The target was bacterial ribosome-binding factor A.

Target sequence: MVTGGGKRATRVAELLREQIALILLHKSHDPRLKGLTVTGVEMSPDLKQARVFYLLREGADGEQVRTALKKALGFIKQELAREHLLRVMPEFFFLPDTGLDKAARLEELLHSLEVPESEKEPKG

Starting antibody Fv, numbered sequentially along each chain: VH: EVKLVESGGGLVQPGGSLKLSCATSGFTFSNYDFYWVRQNSEKRLEWVAFISSSGSKIFYADIVKGRFTISRDNAKNTLYLQMSRLKSEDTAMYYCTRVWPIIALNGGTLPVFLDWGQGTLVTVSA VL: DIQMTQTTSSLSASLGDRVTISCRASQDISKNLNWYQQKPDGTVKLLIFYTYLPQSGVPSRFSGSGSGTDYSLTISNLEQEDIATYFCQQSRGFPLTFGGGTKLEIL

In silico complex, binder last:
């Protein structure tokens, strides 16, 4: 019955990171959330807690972004429930990412969210 | 690597002044709120002053209002505490601390003292 | 202001023991409680935030629990490096306030 908790939690964390990032980027109407990039998710082995790490873009007003994020928590949970990734919604914590070179990590994560590059950039 | 390094402490007479500095590196200073927190000879920790990331919000503990001024220079990644009219009860180890603003499920903000410097000792003695 | 009380100011235990350090708030703080370790040299680090969430790099022998006004830090299988003073701190309301600390001595 019990699978390796580390493998399952890691896989769910990866899926949650992708889904939360997509919800914030494409489904939220609050422009203040455009300054927030989800950099990772850590799940507890029992899948009851999720730590969502984020970075702020240069020039973003952190207080305004956090205010917008607080207001969006219910929406995020509702959209995640539609995806049926989890039987029970975990307790979410949103934390500024403090563990990596900010610029390099932000660049990598932004690339992981891009649509496949099938055309050259249209402008100069 | 995150570093917070306090300096400017020392021995002063009552009524004197000192300016503490906290030099920081390893993170984007302008994204974070800061506190000065002090520890007295009885080892009690108490907040002294708060400054928000933009510098737009500043608060002081009642016991230091009018005597201490917190400031920050985001271009130099440095936090300051100007202390004036010092009293013997201001004798303490002074720490700068970086705030980690965690948002919990119900929308509450949980400020956490994420990083602490090594402290700088201020001794006010006649 | 929310007052935080650690009634035990000093605690002695042997290597390998399990100890529990208590922290009480003057009002409900809804798990908005953090724990810090201060080593004898004065170095302070975050151990536990939001009652039970360990900070990165904190050994698994440290755990936190509690709700409402009553909280605790448990250290299992004590090691020599755990000689320190432990402070609780509430983040429910401004101003942020600390308990008085519990000094842990081994042997």
């Amino acid at each position: 019955m019990v699978t390796g908790g580390g493998k399952r939690a890691t896989r769910v964390a990866e899926l949650l990171r992708e889904q939360i990032a997509l919800i914030l980027l494409h489904k939220s109407h609050d422009p203040r959330l455009k300054g927030l990039t989800v950099t990772g998710v850590e799940m507890s082995p029992d899948l009851k807690q999720a730590r969502v790490f984020y970075l702020l873009r240069e020039g973003a007003d952190g207080e305004q972004v956090r205010t917008a994020l607080k207001k969006a928590l219910g929406f995020i949970k509702q959209e995640l429930a539609r995806e049926h990734l989890l039987r029970v919604m975990p307790e979410f914590f949103f934390l500024p990412d403090t563990g990596l070179d900010k610029a390099a990590r932000l660049e990598e994560l932004l690339h992981s969210l891009e649509v496949p590059e099938s055309e050259k950039e249209p402008k100069g | 690597e995150v570093k917070l390094v306090e300096s400017g402490g020392g021995l002063v007479q009552p009524g004197g002044s000192l300016k503490l500095s906290c030099a920081t590196s390893g993170f984007t200073f302008s994204n974070y709120d800061f506190y000065w927190v002090r520890q007295n000879s009885e080892k009690r920790l108490e907040w002294v002053a708060f400054i928000s990331s933009s510098g737009s919000k500043i608060f002081y503990a009642d016991i230091v209002k009018g005597r201490f001024t917190i400031s920050r220079d985001n271009a130099k990644n440095t936090l300051y505490l100007q202390m004036s009219r010092l009293k013997s009860e201001d004798t303490a180890m002074y720490y700068c601390t970086r705030v980690w603003p965690i948002i919990a499920l119900n929308g509450g903000t949980l400020p956490v003292f994420l990083d602490w410097g090594q402290g700088t000792l201020v001794t006010v003695s006649a | 202001d929310i007052q935080m009380t650690q009634t035990t100011s000093s605690l002695s235990a042997s290597l390998g023991d399990r100890v529990t350090i208590s922290c009480r708030a003057s009002q409900d703080i809804s798990k908005n409680l953090n724990w810090y370790q201060q080593k004898p040299d004065g170095t302070v680090k975050l151990l536990i935030f939001y009652t039970y969430l360990p900070q990165s790099g904190v050994p698994s022998r440290f755990s936190g629990s509690g709700s409402g006004t009553d909280y605790s830090l448990t250290i299992s299988n004590l090691e020599q490096e755990d000689i320190a003073t432990y402070f609780c701190q509430q983040s429910r309301g401004f101003p942020l306030t600390f308990g008085g600390g519990t000094k842990l001595e081994i042997l």

All structures and binding outcomes were estimated computationally, and none was measured.

The first mutant, heavy-chain W100→L with P101→D in CDR-H3, was predicted to bind about as well as the starting design, which remained the reference (the best design so far). Leucine still touched target P96 but lacked tryptophan's contact with L95 and hydrogen bond to the P96 backbone. Aspartate formed a salt bridge with target R66, possibly compensating.

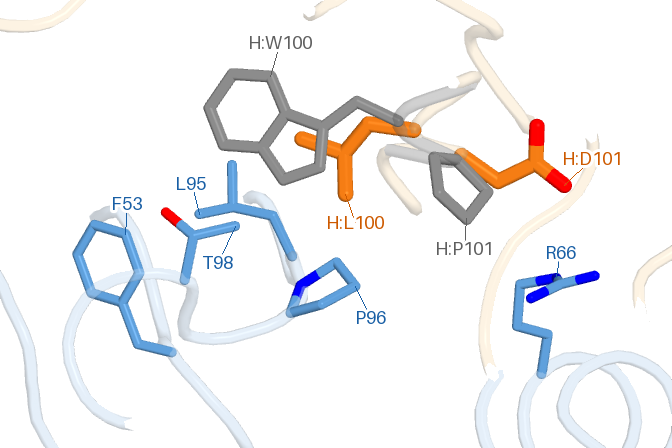
Heavy-chain W100→L and P101→D (old side chains gray, new orange) with target F53, R66, L95 and P96 (blue). Dashes in these pictures mark polar contacts in a single prediction; some don't hold up in repeat predictions, and the text doesn't count them.

Introduced alone, heavy-chain P101→D was a predicted setback for binding. Proline's packing against target R66 and P96 disappeared, and this time no salt bridge replaced it. Heavy-chain W100 also lost its hydrogen bond to target P96.

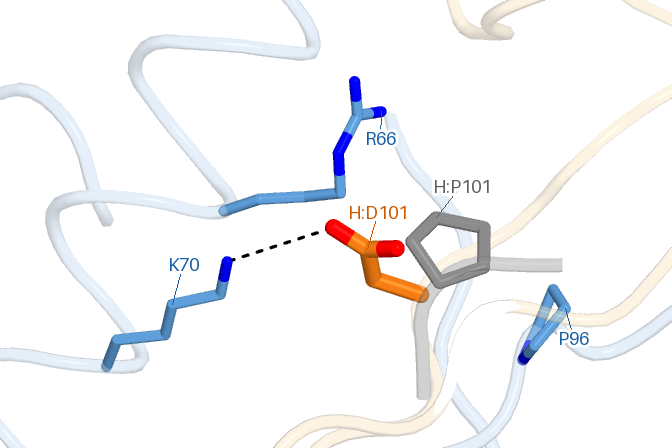
Heavy-chain P101→D with target R66, K70 and P96.

After heavy-chain S53→L and light-chain P54→L, the binder was predicted to hold the target more tightly, and this mutant became the reference. In CDR-H2, leucine lay against target G62, E63 and R66, where serine had made no lasting contact. Light-chain position 54 kept its backbone hydrogen bond to target R51. Added burial against the helix plausibly helped, although neither edit was tested alone.

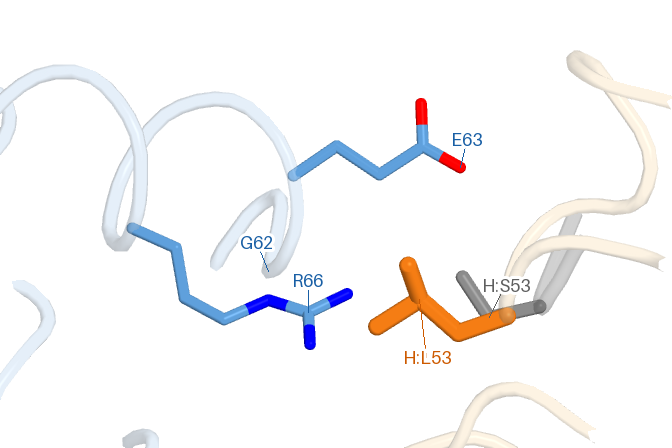
Heavy-chain S53→L with target G62, E63 and R66.

Heavy-chain D33→Y with S52→A was computed to be strongly affinity-reducing. D33 in CDR-H1 had formed a salt bridge with target R66, and S52 in CDR-H2 a hydrogen bond with target E63. Neither replacement offered the same chemistry, but the mutant could not be placed reliably, so its contacts were unknown.

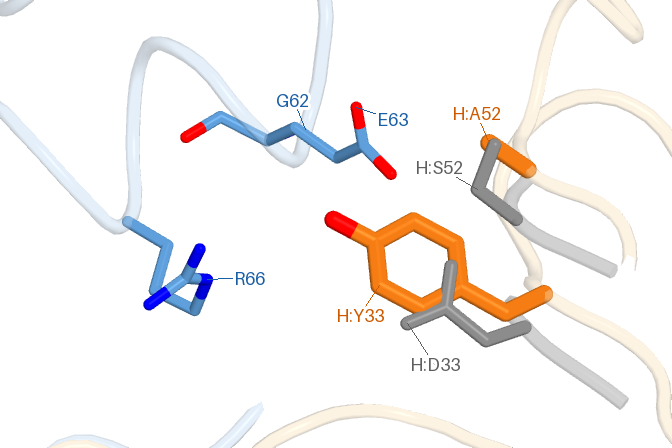
Heavy-chain D33→Y and S52→A with target G62, E63 and R66.

The predicted effect of light-chain F49→M with Y52→S was reduced target engagement. Methionine did not maintain the framework phenylalanine's contact with target L95. In CDR-L2, serine only grazed target Q49 and lost tyrosine's hydrogen bond to E91, suggesting that it was too short to reach across these strands.

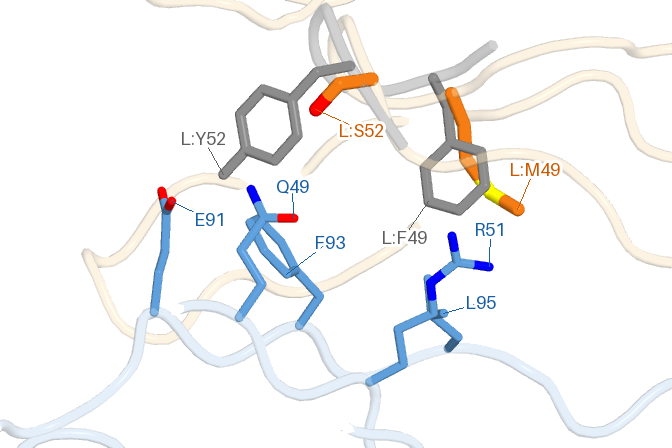
Light-chain F49→M and Y52→S with target Q49, E91 and L95.

Heavy-chain I103→L was modeled with light-chain Y50→Q, and the pair appeared to impair binding severely. I103 had rested against target L69, K70 and L73 while pairing backbones with F94, and Y50 had engaged target E91 and F93. No dependable complex emerged, and the loss could not be assigned to either edit.

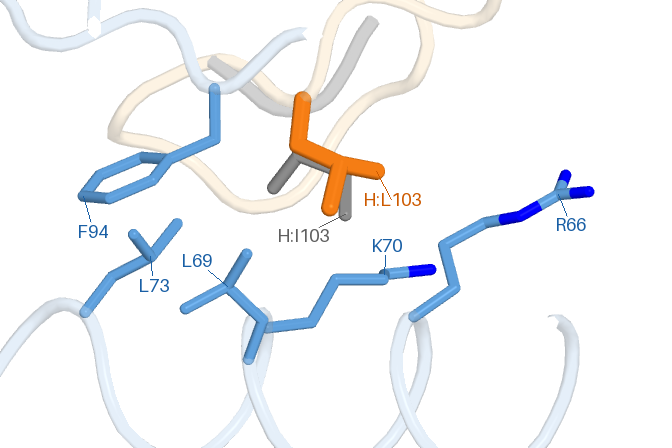
Heavy-chain I103→L with target L69, K70, L73 and F94.

Introduced into the reference, light-chain Y50→K was a setback for predicted binding. Lysine still touched target F93 but lost both the hydrogen bond and the packing with E91, despite its complementary charge. A flat aromatic ring probably suited this strand surface better than a flexible chain.

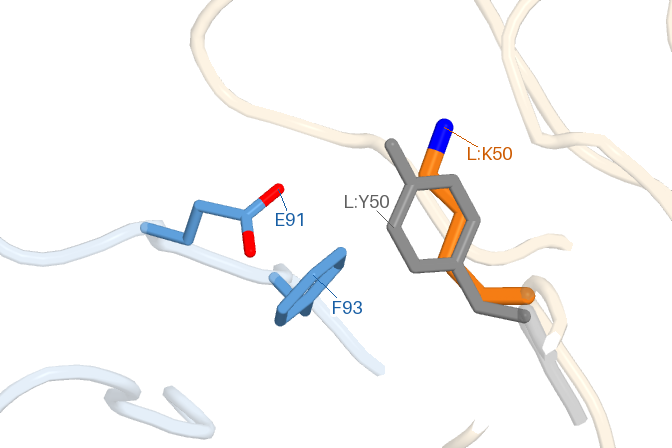
Light-chain Y50→K with target E91 and F93.

After light-chain Y52→G, the binder was expected to hold the target more loosely than the reference did. Removing the side chain eliminated its contacts with target Q49 and E91, and neighboring light-chain L53 came away from target R51. The tyrosine may therefore have supported the loop as well as contacting the target.

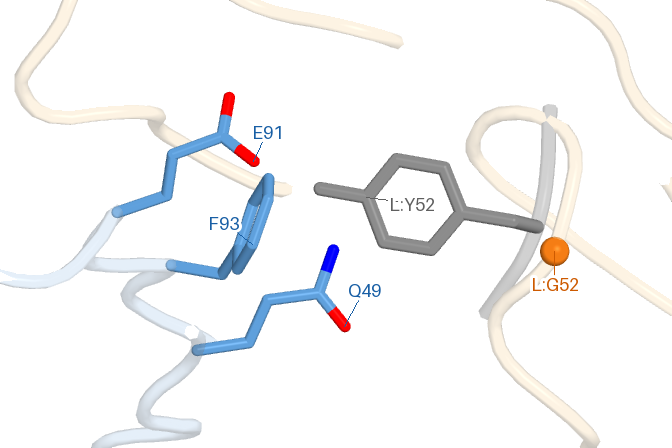
Light-chain Y52→G with target Q49, E91 and F93.

Light-chain Y50→F with L53→G was a strongly affinity-reducing change in the prediction. Phenylalanine stayed against target F93 but lost E91, while glycine gave up leucine's packing on target F93 and scarcely reached R51. Light-chain Y52 and heavy-chain L105 also lost packing, suggesting a disturbance beyond the edited sites.

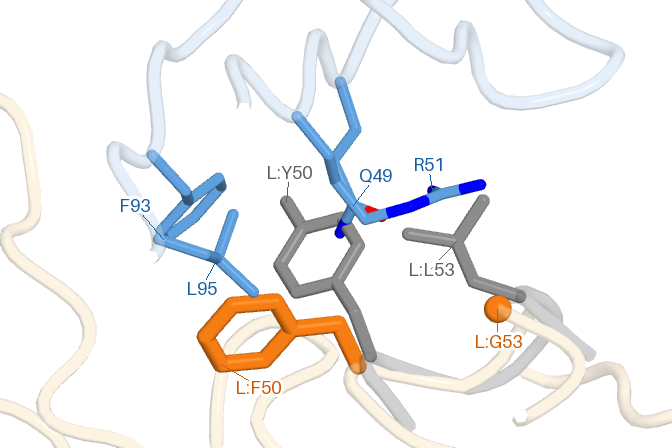
Light-chain Y50→F and L53→G with target R51 and F93, the old binder overlaid on the new pose.

The computed effect of heavy-chain L105→M was improved target engagement, and this mutant became the reference. Methionine preserved the packing on target K77 and F92 and the backbone hydrogen bond to F92, while touching F94 in place of L73. Its longer, unbranched side chain may have fitted better between helix and strand.

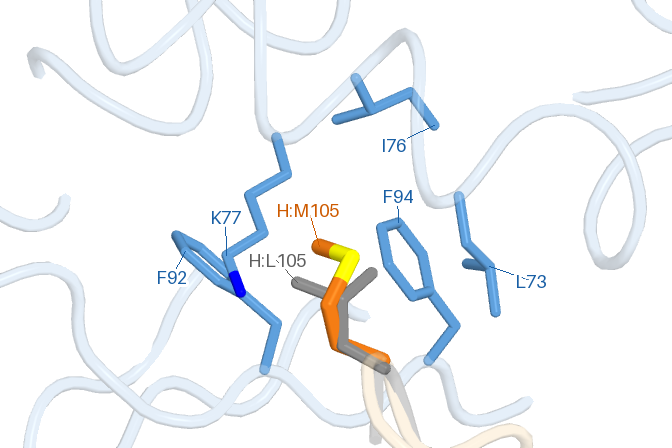
Heavy-chain L105→M with target L73, K77, F92 and F94.

When heavy-chain D33→W and M105→V were modeled together, binding appeared greatly impaired. Tryptophan removed the charge that had paired with target R66, and valine shortened the side chain that had reached target F94. Either could have mattered, but the complex was too uncertain to interpret.

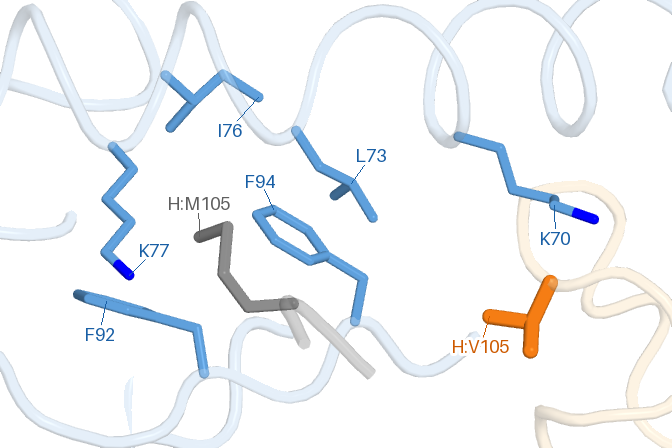
Heavy-chain M105→V, overlaid on the reference pose, with target K77, F92 and F94.

Introduced together, heavy-chain S52→N and light-chain L53→Y were a large predicted setback. Asparagine retained the hydrogen bond to target E63, whereas tyrosine left target F93 for Q49 and R51. The binder shifted, separating heavy-chain S56 from target E63 and heavy-chain I103 from target L73. One or both larger residues may have fitted poorly.

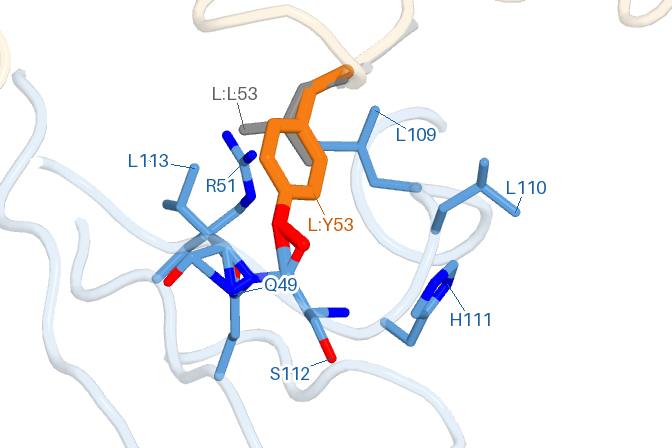
Light-chain L53→Y with target Q49 and R51, the old binder overlaid on the new pose.

After heavy-chain G108→S and light-chain Y50→F, the binder was predicted to hold on about as tightly as the reference, which was retained. Heavy-chain position 108 made no persistent contact in either form. Phenylalanine lost the hydrogen bond to target E91 but stayed against F93. This suggested that the ring mattered more than the hydroxyl, and that light-chain L53→G had contributed substantially to the earlier loss.

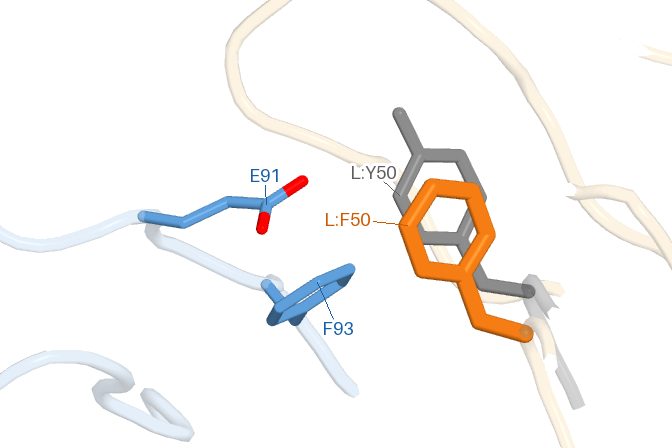
Light-chain Y50→F with target E91 and F93.

Heavy-chain F27→I in CDR-H1 with L114→Q in CDR-H3 was computed to be sharply affinity-reducing. Isoleucine gained a glancing contact with target D101, glutamine lost one with target T98, and heavy-chain W100 also left T98. These small changes did not explain so large a decline.

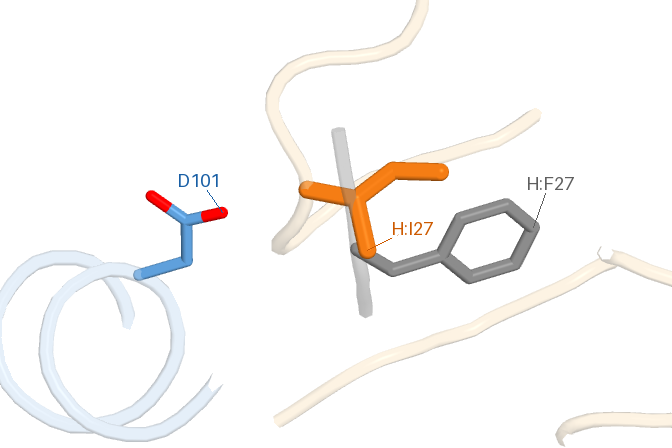
Heavy-chain F27→I with target D101.

For heavy-chain D33→N with G107→T, predicted target engagement was far below that of the reference. Asparagine, similar in size to aspartate but uncharged, lost the salt bridge to target R66, while threonine lost glycine's marginal contact with target L73. The missing charge was a likely cause, though replacing glycine could also have strained CDR-H3.

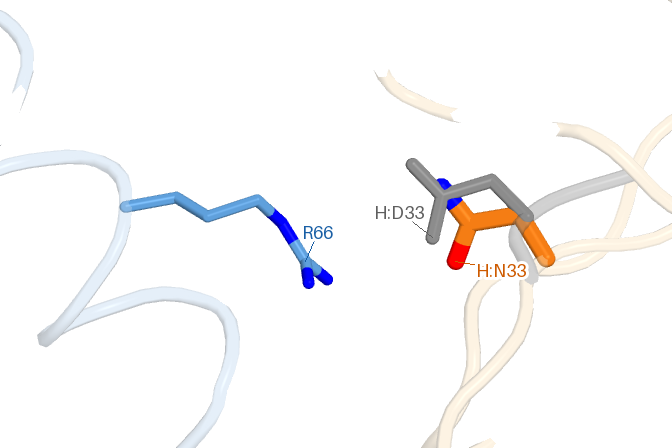
Heavy-chain D33→N with target R66.

Light-chain Y50→S and L54→K, modeled together, appeared to weaken binding greatly. Serine engaged target R51 instead of E91 and F93, and position 54 lost its backbone hydrogen bond to R51. The binder moved and its heavy-chain contacts rearranged, perhaps because CDR-L2 was no longer anchored as before.

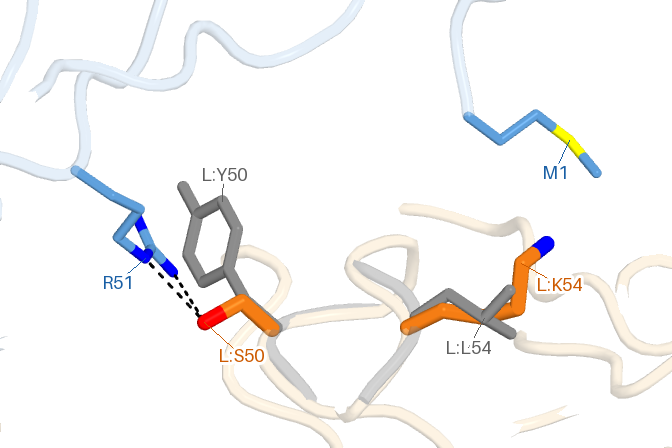
Light-chain Y50→S and L54→K with target M1 and R51, the old binder overlaid on the new pose.

Introduced into the reference, heavy-chain P101→D with A104→K was a predicted improvement and was carried forward. Aspartate traded proline's packing for a salt bridge with target R66, while lysine, like alanine, lay against target F93. Heavy-chain S54 gained a backbone hydrogen bond to target E63, and light-chain F49 reached target R51. Since P101→D alone had been unfavorable, its value probably depended on the lysine or on edits retained in between.

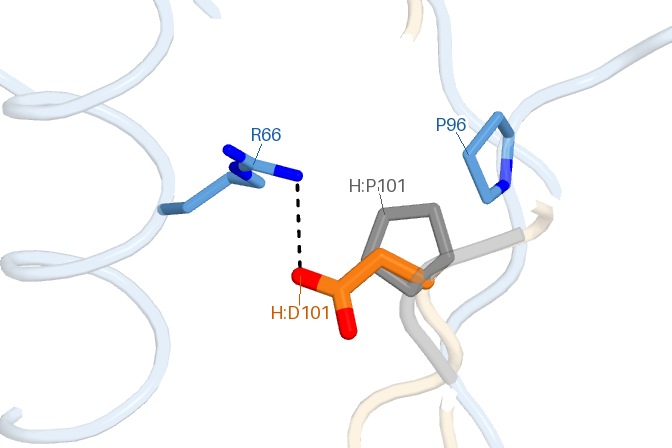
Heavy-chain P101→D with target R66 and P96.

This mutant was the best overall, with a confidently modeled interface and far better predicted binding than the starting design. It carried heavy-chain S53→L, P101→D, A104→K and L105→M, and light-chain P54→L.

Final sequence: VH: EVKLVESGGGLVQPGGSLKLSCATSGFTFSNYDFYWVRQNSEKRLEWVAFISLSGSKIFYADIVKGRFTISRDNAKNTLYLQMSRLKSEDTAMYYCTRVWDIIKMNGGTLPVFLDWGQGTLVTVSA VL: DIQMTQTTSSLSASLGDRVTISCRASQDISKNLNWYQQKPDGTVKLLIFYTYLLQSGVPSRFSGSGSGTDYSLTISNLEQEDIATYFCQQSRGFPLTFGGGTKLEIL

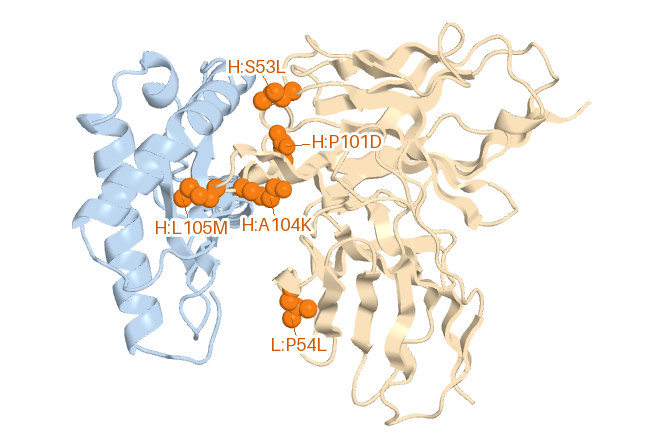
The final complex, with the target pale blue, the binder pale orange and side chains differing from the start as orange spheres.

Overall, the predictions favored a CDR-H3 that paired its backbone with target F92 and F94 and presented hydrophobic side chains: heavy-chain W100 and I102 over target L95, and heavy-chain I103 and M105 against the helix. They also favored an acidic residue at heavy-chain 33 facing target R66, with a second at 101 only in some contexts. Around target E63, the preferred design placed heavy-chain L53 among small hydrogen-bonding serines at 52, 54 and 56.

On the light chain, the predictions favored aromatic residues at 49, 50 and 52 and leucine at 53, covering target Q49, E91, F93 and L95. The clearest changes to avoid were removing the rings at light-chain 50 or 52. Replacing heavy-chain D33, shrinking or enlarging light-chain L53, and altering heavy-chain I103, F27 or L114 were also disfavored, although that evidence came only from paired edits.